A phenylalanine on one strand of the target, a MoaD family protein, lay at the centre of this site, with a leucine and a second phenylalanine extending the hydrophobic surface and charged residues around its rim. The binder was a helical miniprotein of 77 residues. All structures and changes in binding described here came from computation, not experiment.

Target sequence: MLDDAPSRTGKHQAEAAPIVVRLPGVLVDLFPGAPRRVEMTASTVKEMVDQLDKSWPGMRDRICDSRPAIRKHMNVFVEGERATLKTKLRPGVEVFVLTAISGG

Starting binder: MSSEEEEEQDKLFDAIEKAFSLIEFMEENGTGSPEIEREIESILNYLESSPYASPSMRKLLKGLRRMLREVRRRNAQ

Structure prediction before any mutation:
Amino acid sequence: MLDDAPSRTGKHQAEAAPIVVRLPGVLVDLFPGAPRRVEMTASTVKEMVDQLDKSWPGMRDRICDSRPAIRKHMNVFVEGERATLKTKLRPGVEVFVLTAISGG
Amino acid sequence: MSSEEEEEQDKLFDAIEKAFSLIEFMEENGTGSPEIEREIESILNYLESSPYASPSMRKLLKGLRRMLREVRRRNAQ
């Protein structure tokens, strides 16, 4: 069971360990209930974003533009490298979503 | 689940976010003030010395240093 309530994480792994998504403060602030750390099963960054949007409608639009591509002020890092929506995710990997905060 | 280690890692991620935002600010403005550059270095040094940084966070820090180097090179033109 992957029921790690919001703000929870790092459960015990199983055979197919979930990925851990670390969300930037600006997204947590914009989406009430979104935790800093989200566990999910996803095999690509696109799938990760789709699942985030399912849980918090509108989150895809904040991470991606309409092409779609990751917005230029957004970066998704996987294993220390910038990722695209096509980047594959291994079980158990940590994914960092970072944004540059622009004033209002 | 929560723990002291998770809380410390959340603080580290807050610091990572701040460093990233400052690097992006330098990139967008084509310059970095000495104060901004010193703050970035201070944050990165703090993060790199922390016993709570995960292996993935350590890889991310190397990525941020690469970004900083690229921005500095561009701004030095």

The binder's first helix laid F13, I16 and F20 across target L98, while D10, D14 and E17 formed salt bridges with target R22 and R36. Its third helix covered that central residue, target F96, with S56, M57 and L60. Each round applied a few swaps to the best binder so far, the parent.

In round 1, F20G+E24K sharply reduced predicted binding. Binder F20 had rested against target N75, L98, T99 and A100, and glycine kept none of these contacts. K24 traded packing on target A100 for a hydrogen bond to the target's K72 backbone. Losing the ring was the likelier cause, though the swaps were not tested apart.

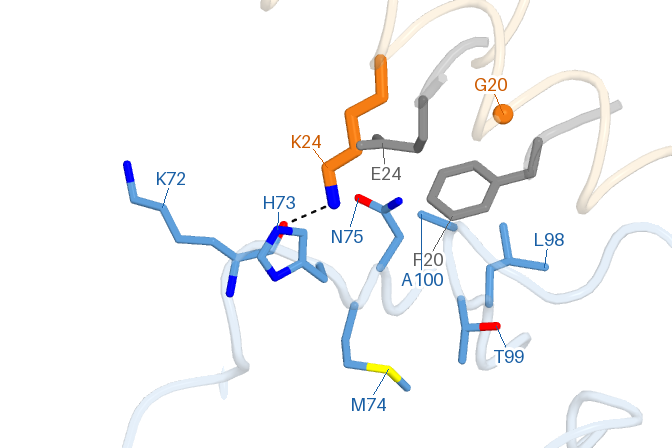
F20G+E24K near target K72, N75, L98 and A100, with old side chains gray, new ones orange and target residues blue. Dashes in these pictures mark polar contacts in a single prediction; the text counts only contacts that most of the models share.

E6A+L64Q, in round 2, was predicted to be deleterious. Alanine gave up the salt bridge to target R37, while binder position 64 had no stable contact before or after. Lost charge pairing might have contributed, but a polar glutamine could also have disturbed the binder's own packing.

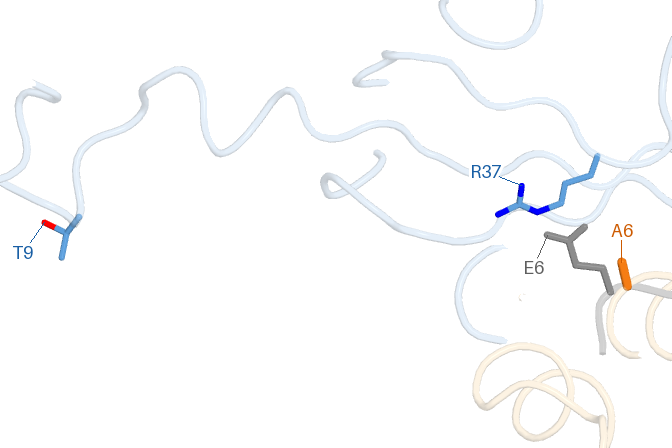
E6A beside target T9 and R37.

Round 3 tried S56R+M67N, and predicted binding was greatly reduced. The serine had fitted against target E94 and F96, whereas arginine lay on target V93 and E94, away from the ring, suggesting too little room for a long side chain. N67 lost a faint contact with target F77 and R82.

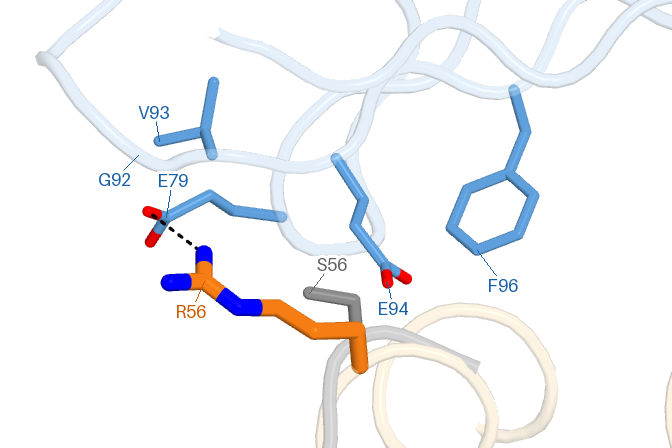
S56R with target V93, E94 and F96.

F20Y+S56V was predicted to be strongly deleterious in round 4. Tyrosine hydrogen-bonded to target N75 but lost the phenylalanine's packing, and valine touched target E79 and F96 instead of E94 and F96. One polar bond may have been a poor exchange for broad hydrophobic cover, although the branched valine could also have been responsible.

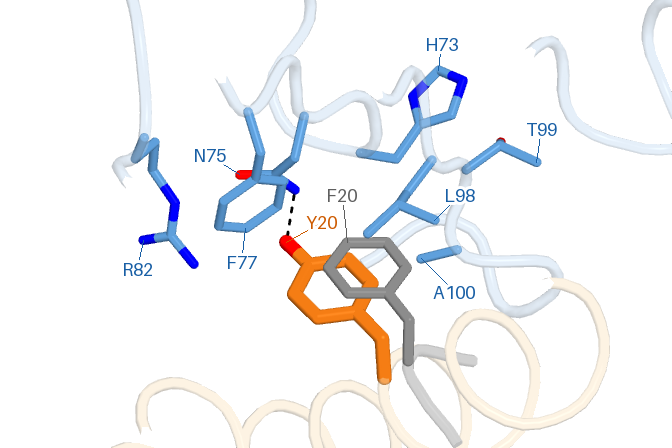
F20Y among target N75, L98, T99 and A100.

With S21Q+M67W, round 5 left predicted binding essentially unchanged. Glutamine reached the backbone of target T99 with a new hydrogen bond, and tryptophan only grazed target R82. Both positions seemed peripheral.

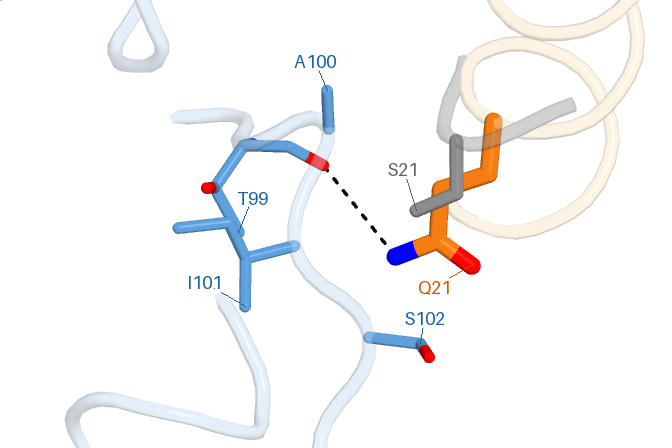
S21Q beside target T99 and A100.

Round 6, M1S+E17V+G63L, was predicted to be neutral. Valine gave up the glutamate's contacts with target P24, G25 and R36 and settled on target L98. Leucine reached target F77, and binder position 1 stayed clear of the interface. New hydrophobic contact may have offset the lost polar bonds.

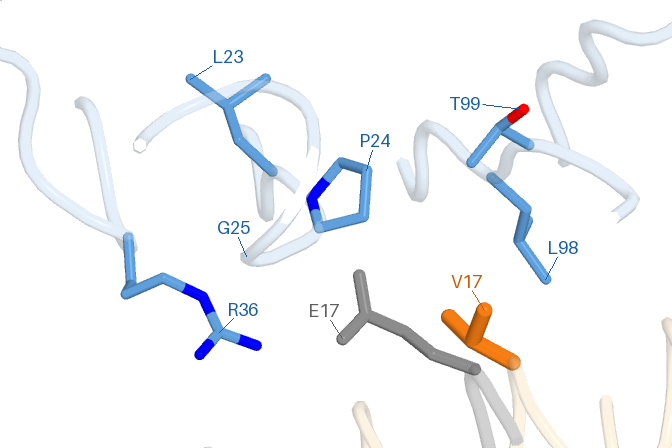
E17V among target P24, G25, R36 and L98.

Predicted binding was much reduced by F13Y+S54I+L60F in round 7. Y13 hydrogen-bonded to the backbone of target R22 and V97 but left target L23 and R36. I54 could not keep the serine's hydrogen bond to target E94, and F60 lost target F96. Three salt bridges to the target's arginines also went and only one formed, so the bulkier residues may have shifted the binder.

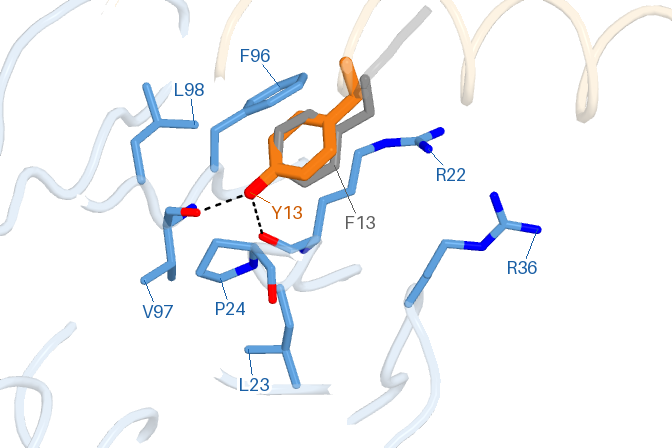
F13Y with target R22, L23, R36 and V97.

F13H+L60I came in round 8, with predicted binding about unchanged. Histidine kept packing on target R22, L23 and F96 and added hydrogen bonds to target R36 and the V97 backbone. Isoleucine still covered target F77 and F96. Both left target L98, but staying close to the original size apparently preserved the fit.

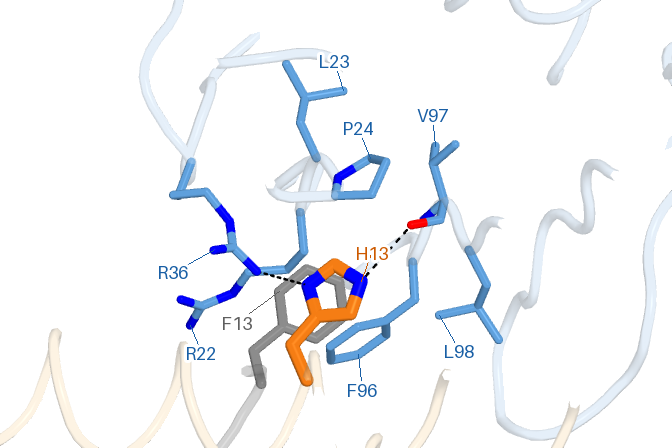
F13H among target R22, R36, F96 and V97.

Round 9 introduced D10W+D14A+R66Y, which reduced predicted binding. The aspartates' salt bridges to target R22 and R36 disappeared, and Y66 found no lasting contact. Tryptophan lay against target G25 and R36, but this packing probably did not make up for removing two acids from a basic patch.

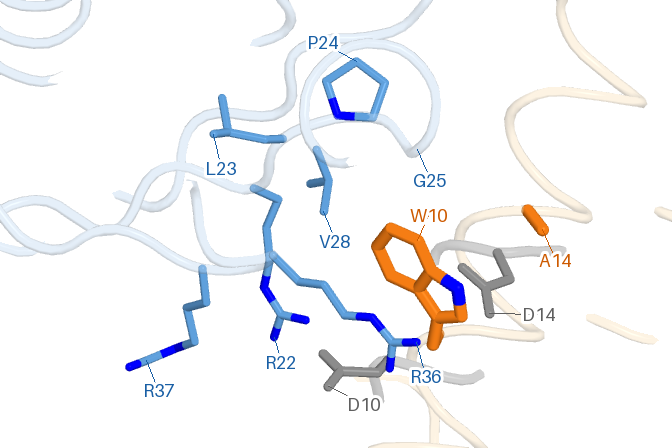
D10W+D14A near target R22, G25 and R36.

For F13H+M67Q in round 10, the prediction was neutral. Histidine again packed on target R22, L23 and F96 and hydrogen-bonded to target R36, while glutamine only brushed target R82. Binder E6 and D10 lost their salt bridges here, as in round 8, so neither appeared essential, and the cause of round 2's decline remained open.

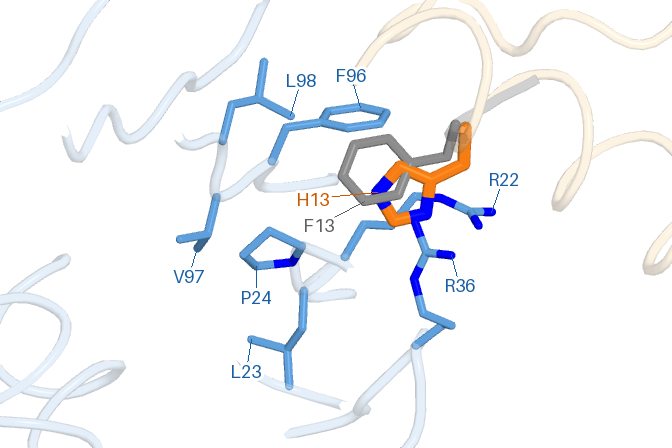
F13H with target R22, L23, R36 and F96.

M1Q+E17N+M67E left predicted binding roughly unchanged in round 11. Asparagine lost the bonds to target G25 and R36, but packed on target P24, L98 and T99 and hydrogen-bonded to the T99 backbone. E67 paired with target R82 while binder K59 lost its bridge to target E79, and Q1 made no stable contact. The gains and losses seemed to cancel.

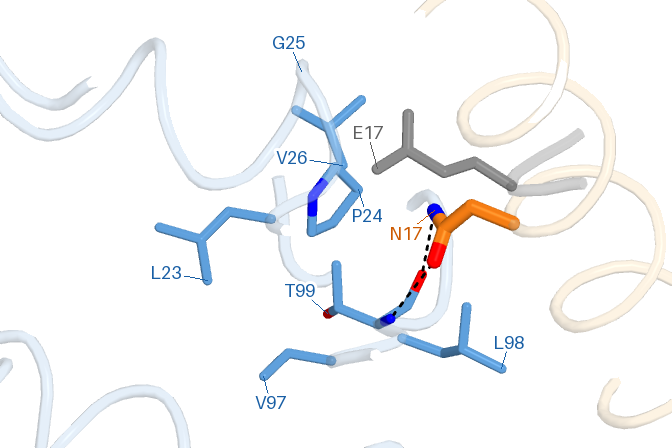
E17N beside target P24, L98 and T99.

In round 12, F25Y+G63Y improved predicted binding, and this variant replaced the starting design as the parent. Glycine had scarcely reached target G80, whereas Y63 packed on target F77 and R82 and hydrogen-bonded to the arginine. A ring with a hydroxyl suits such a half-hydrophobic, half-polar edge, and leucine in round 6 had reached only the phenylalanine. Y25 had no stable contact, so Y63 was the more plausible contributor, though it was not isolated.

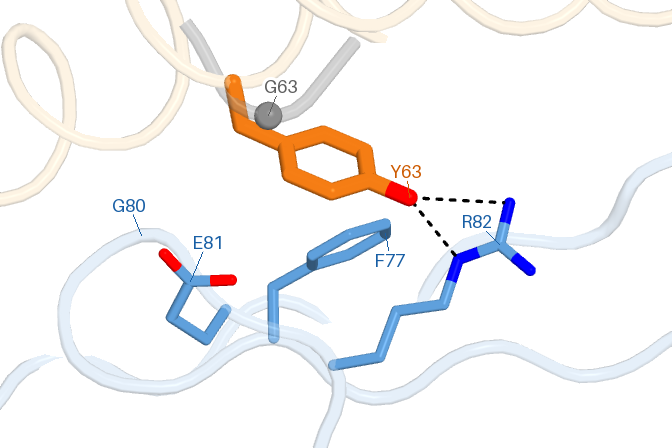
G63Y with target F77, G80 and R82.

I16R+E17D+L60K was predicted to be severely deleterious in round 13. No reliable bound arrangement emerged, so the new contacts were unknown. In the parent, I16 had touched target L98 and L60 had covered target F77 and F96. Placing charges against that hydrophobic surface was probably costlier than shortening E17, which had tolerated other swaps.

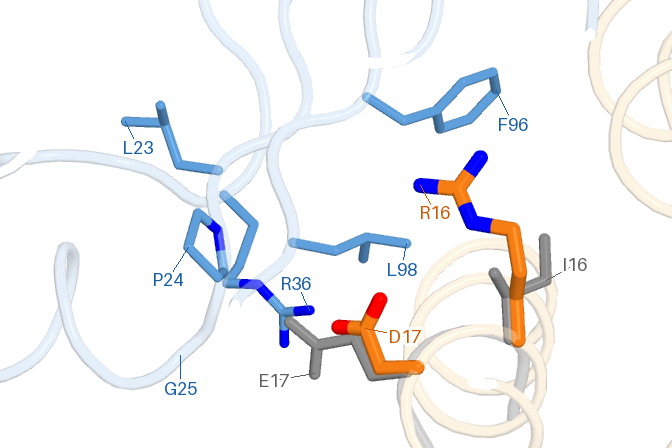
I16R+E17D, laid onto the parent's pose, near target P24, R36 and L98.

Round 14 combined Q9W+E24D+L60F and gave a large reduction in predicted binding. Tryptophan replaced a hydrogen bond to target R22 with packing on target R22, E94 and F96. D24 bonded to target H73 but lost the parent's salt bridge to target R82. F60 added target L98, yet binder M57 and Y63 lost packing on target R22 and R82, respectively, hinting that the extra bulk displaced the third helix.

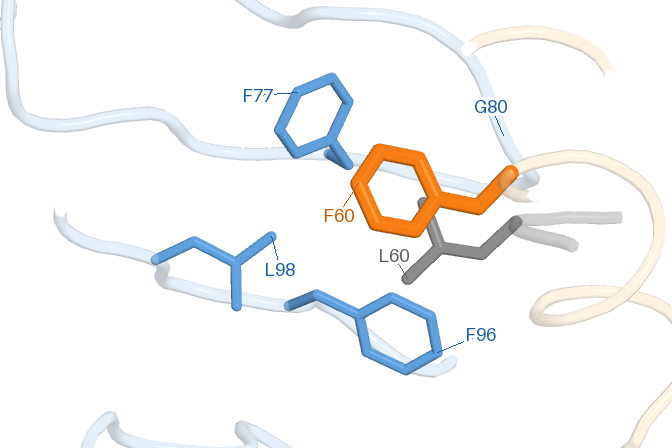
L60F against target F77, F96 and L98.

Predicted binding was steeply reduced with S54Y+L60Y in round 15. Y54 kept the hydrogen bond to target E94 and packed against it, while Y60 added target G80 and a bond to the target's F77 backbone. However, binder S56 came away from target E94 and F96, and binder M57 from target R22. The rings may have propped the helix off the surface.

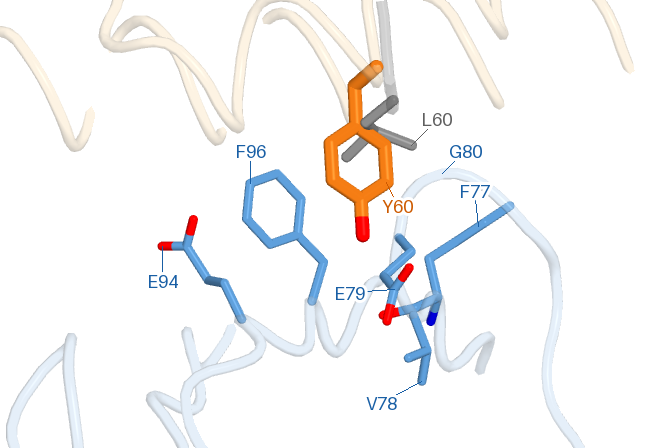
L60Y among target F77, G80 and F96.

D10N+S54T+S56A was predicted to be beneficial in round 16 and was carried forward. N10 packed on target R36, whereas the parent's aspartate had only skimmed target R22. Threonine kept the hydrogen bond to target E94 and added packing. Alanine held the serine's place on target E94 and F96, perhaps suiting the ring better without a hydroxyl. The individual contributions were not separated.

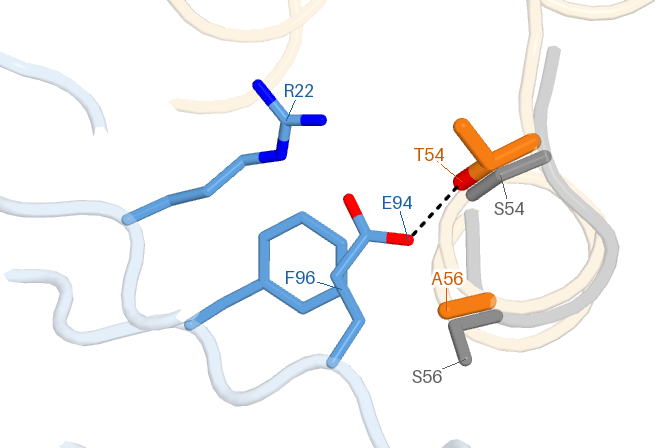
S54T+S56A beside target R22, E94 and F96.

The best design overall carried D10N+F25Y+S54T+S56A+G63Y, with predicted binding improved over the start and a confidently modelled interface. In it, Y25 also reached target G103 and G104, and R66 paired with target E81.

Final binder: MSSEEEEEQNKLFDAIEKAFSLIEYMEENGTGSPEIEREIESILNYLESSPYATPAMRKLLKYLRRMLREVRRRNAQ

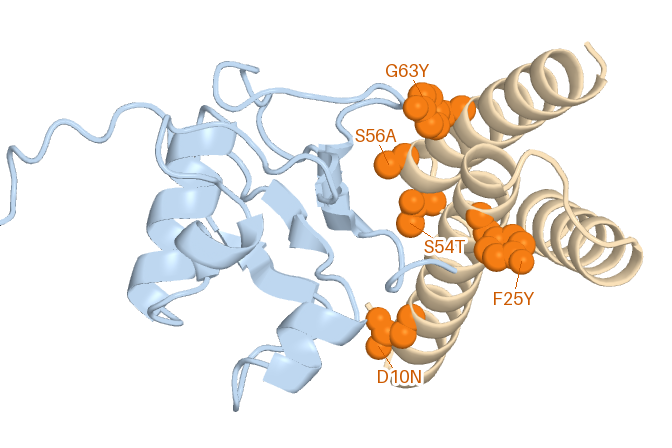
The final complex, with the target pale blue, the binder pale orange and side chains changed from the start as orange spheres.

The predictions favored a close hydrophobic fit over target F77, F96 and L98, carried by binder F13, I16, F20, M57 and L60. Position 20 did best as phenylalanine, position 13 accepted histidine, and position 60 suited leucine or isoleucine. Near target E94 they favored small residues, with a hydroxyl at binder position 54 and alanine at 56. At the rim they favored tyrosine at 63, against target F77 and R82, and keeping D14 opposite target R36, while binder positions 17 and 67 were more permissive. Since swaps always came in groups, the warnings were inferences, but the things to avoid were charges on the hydrophobic patch, glycine or tyrosine at 20, anything larger than serine at 56 and aromatic rings at 60.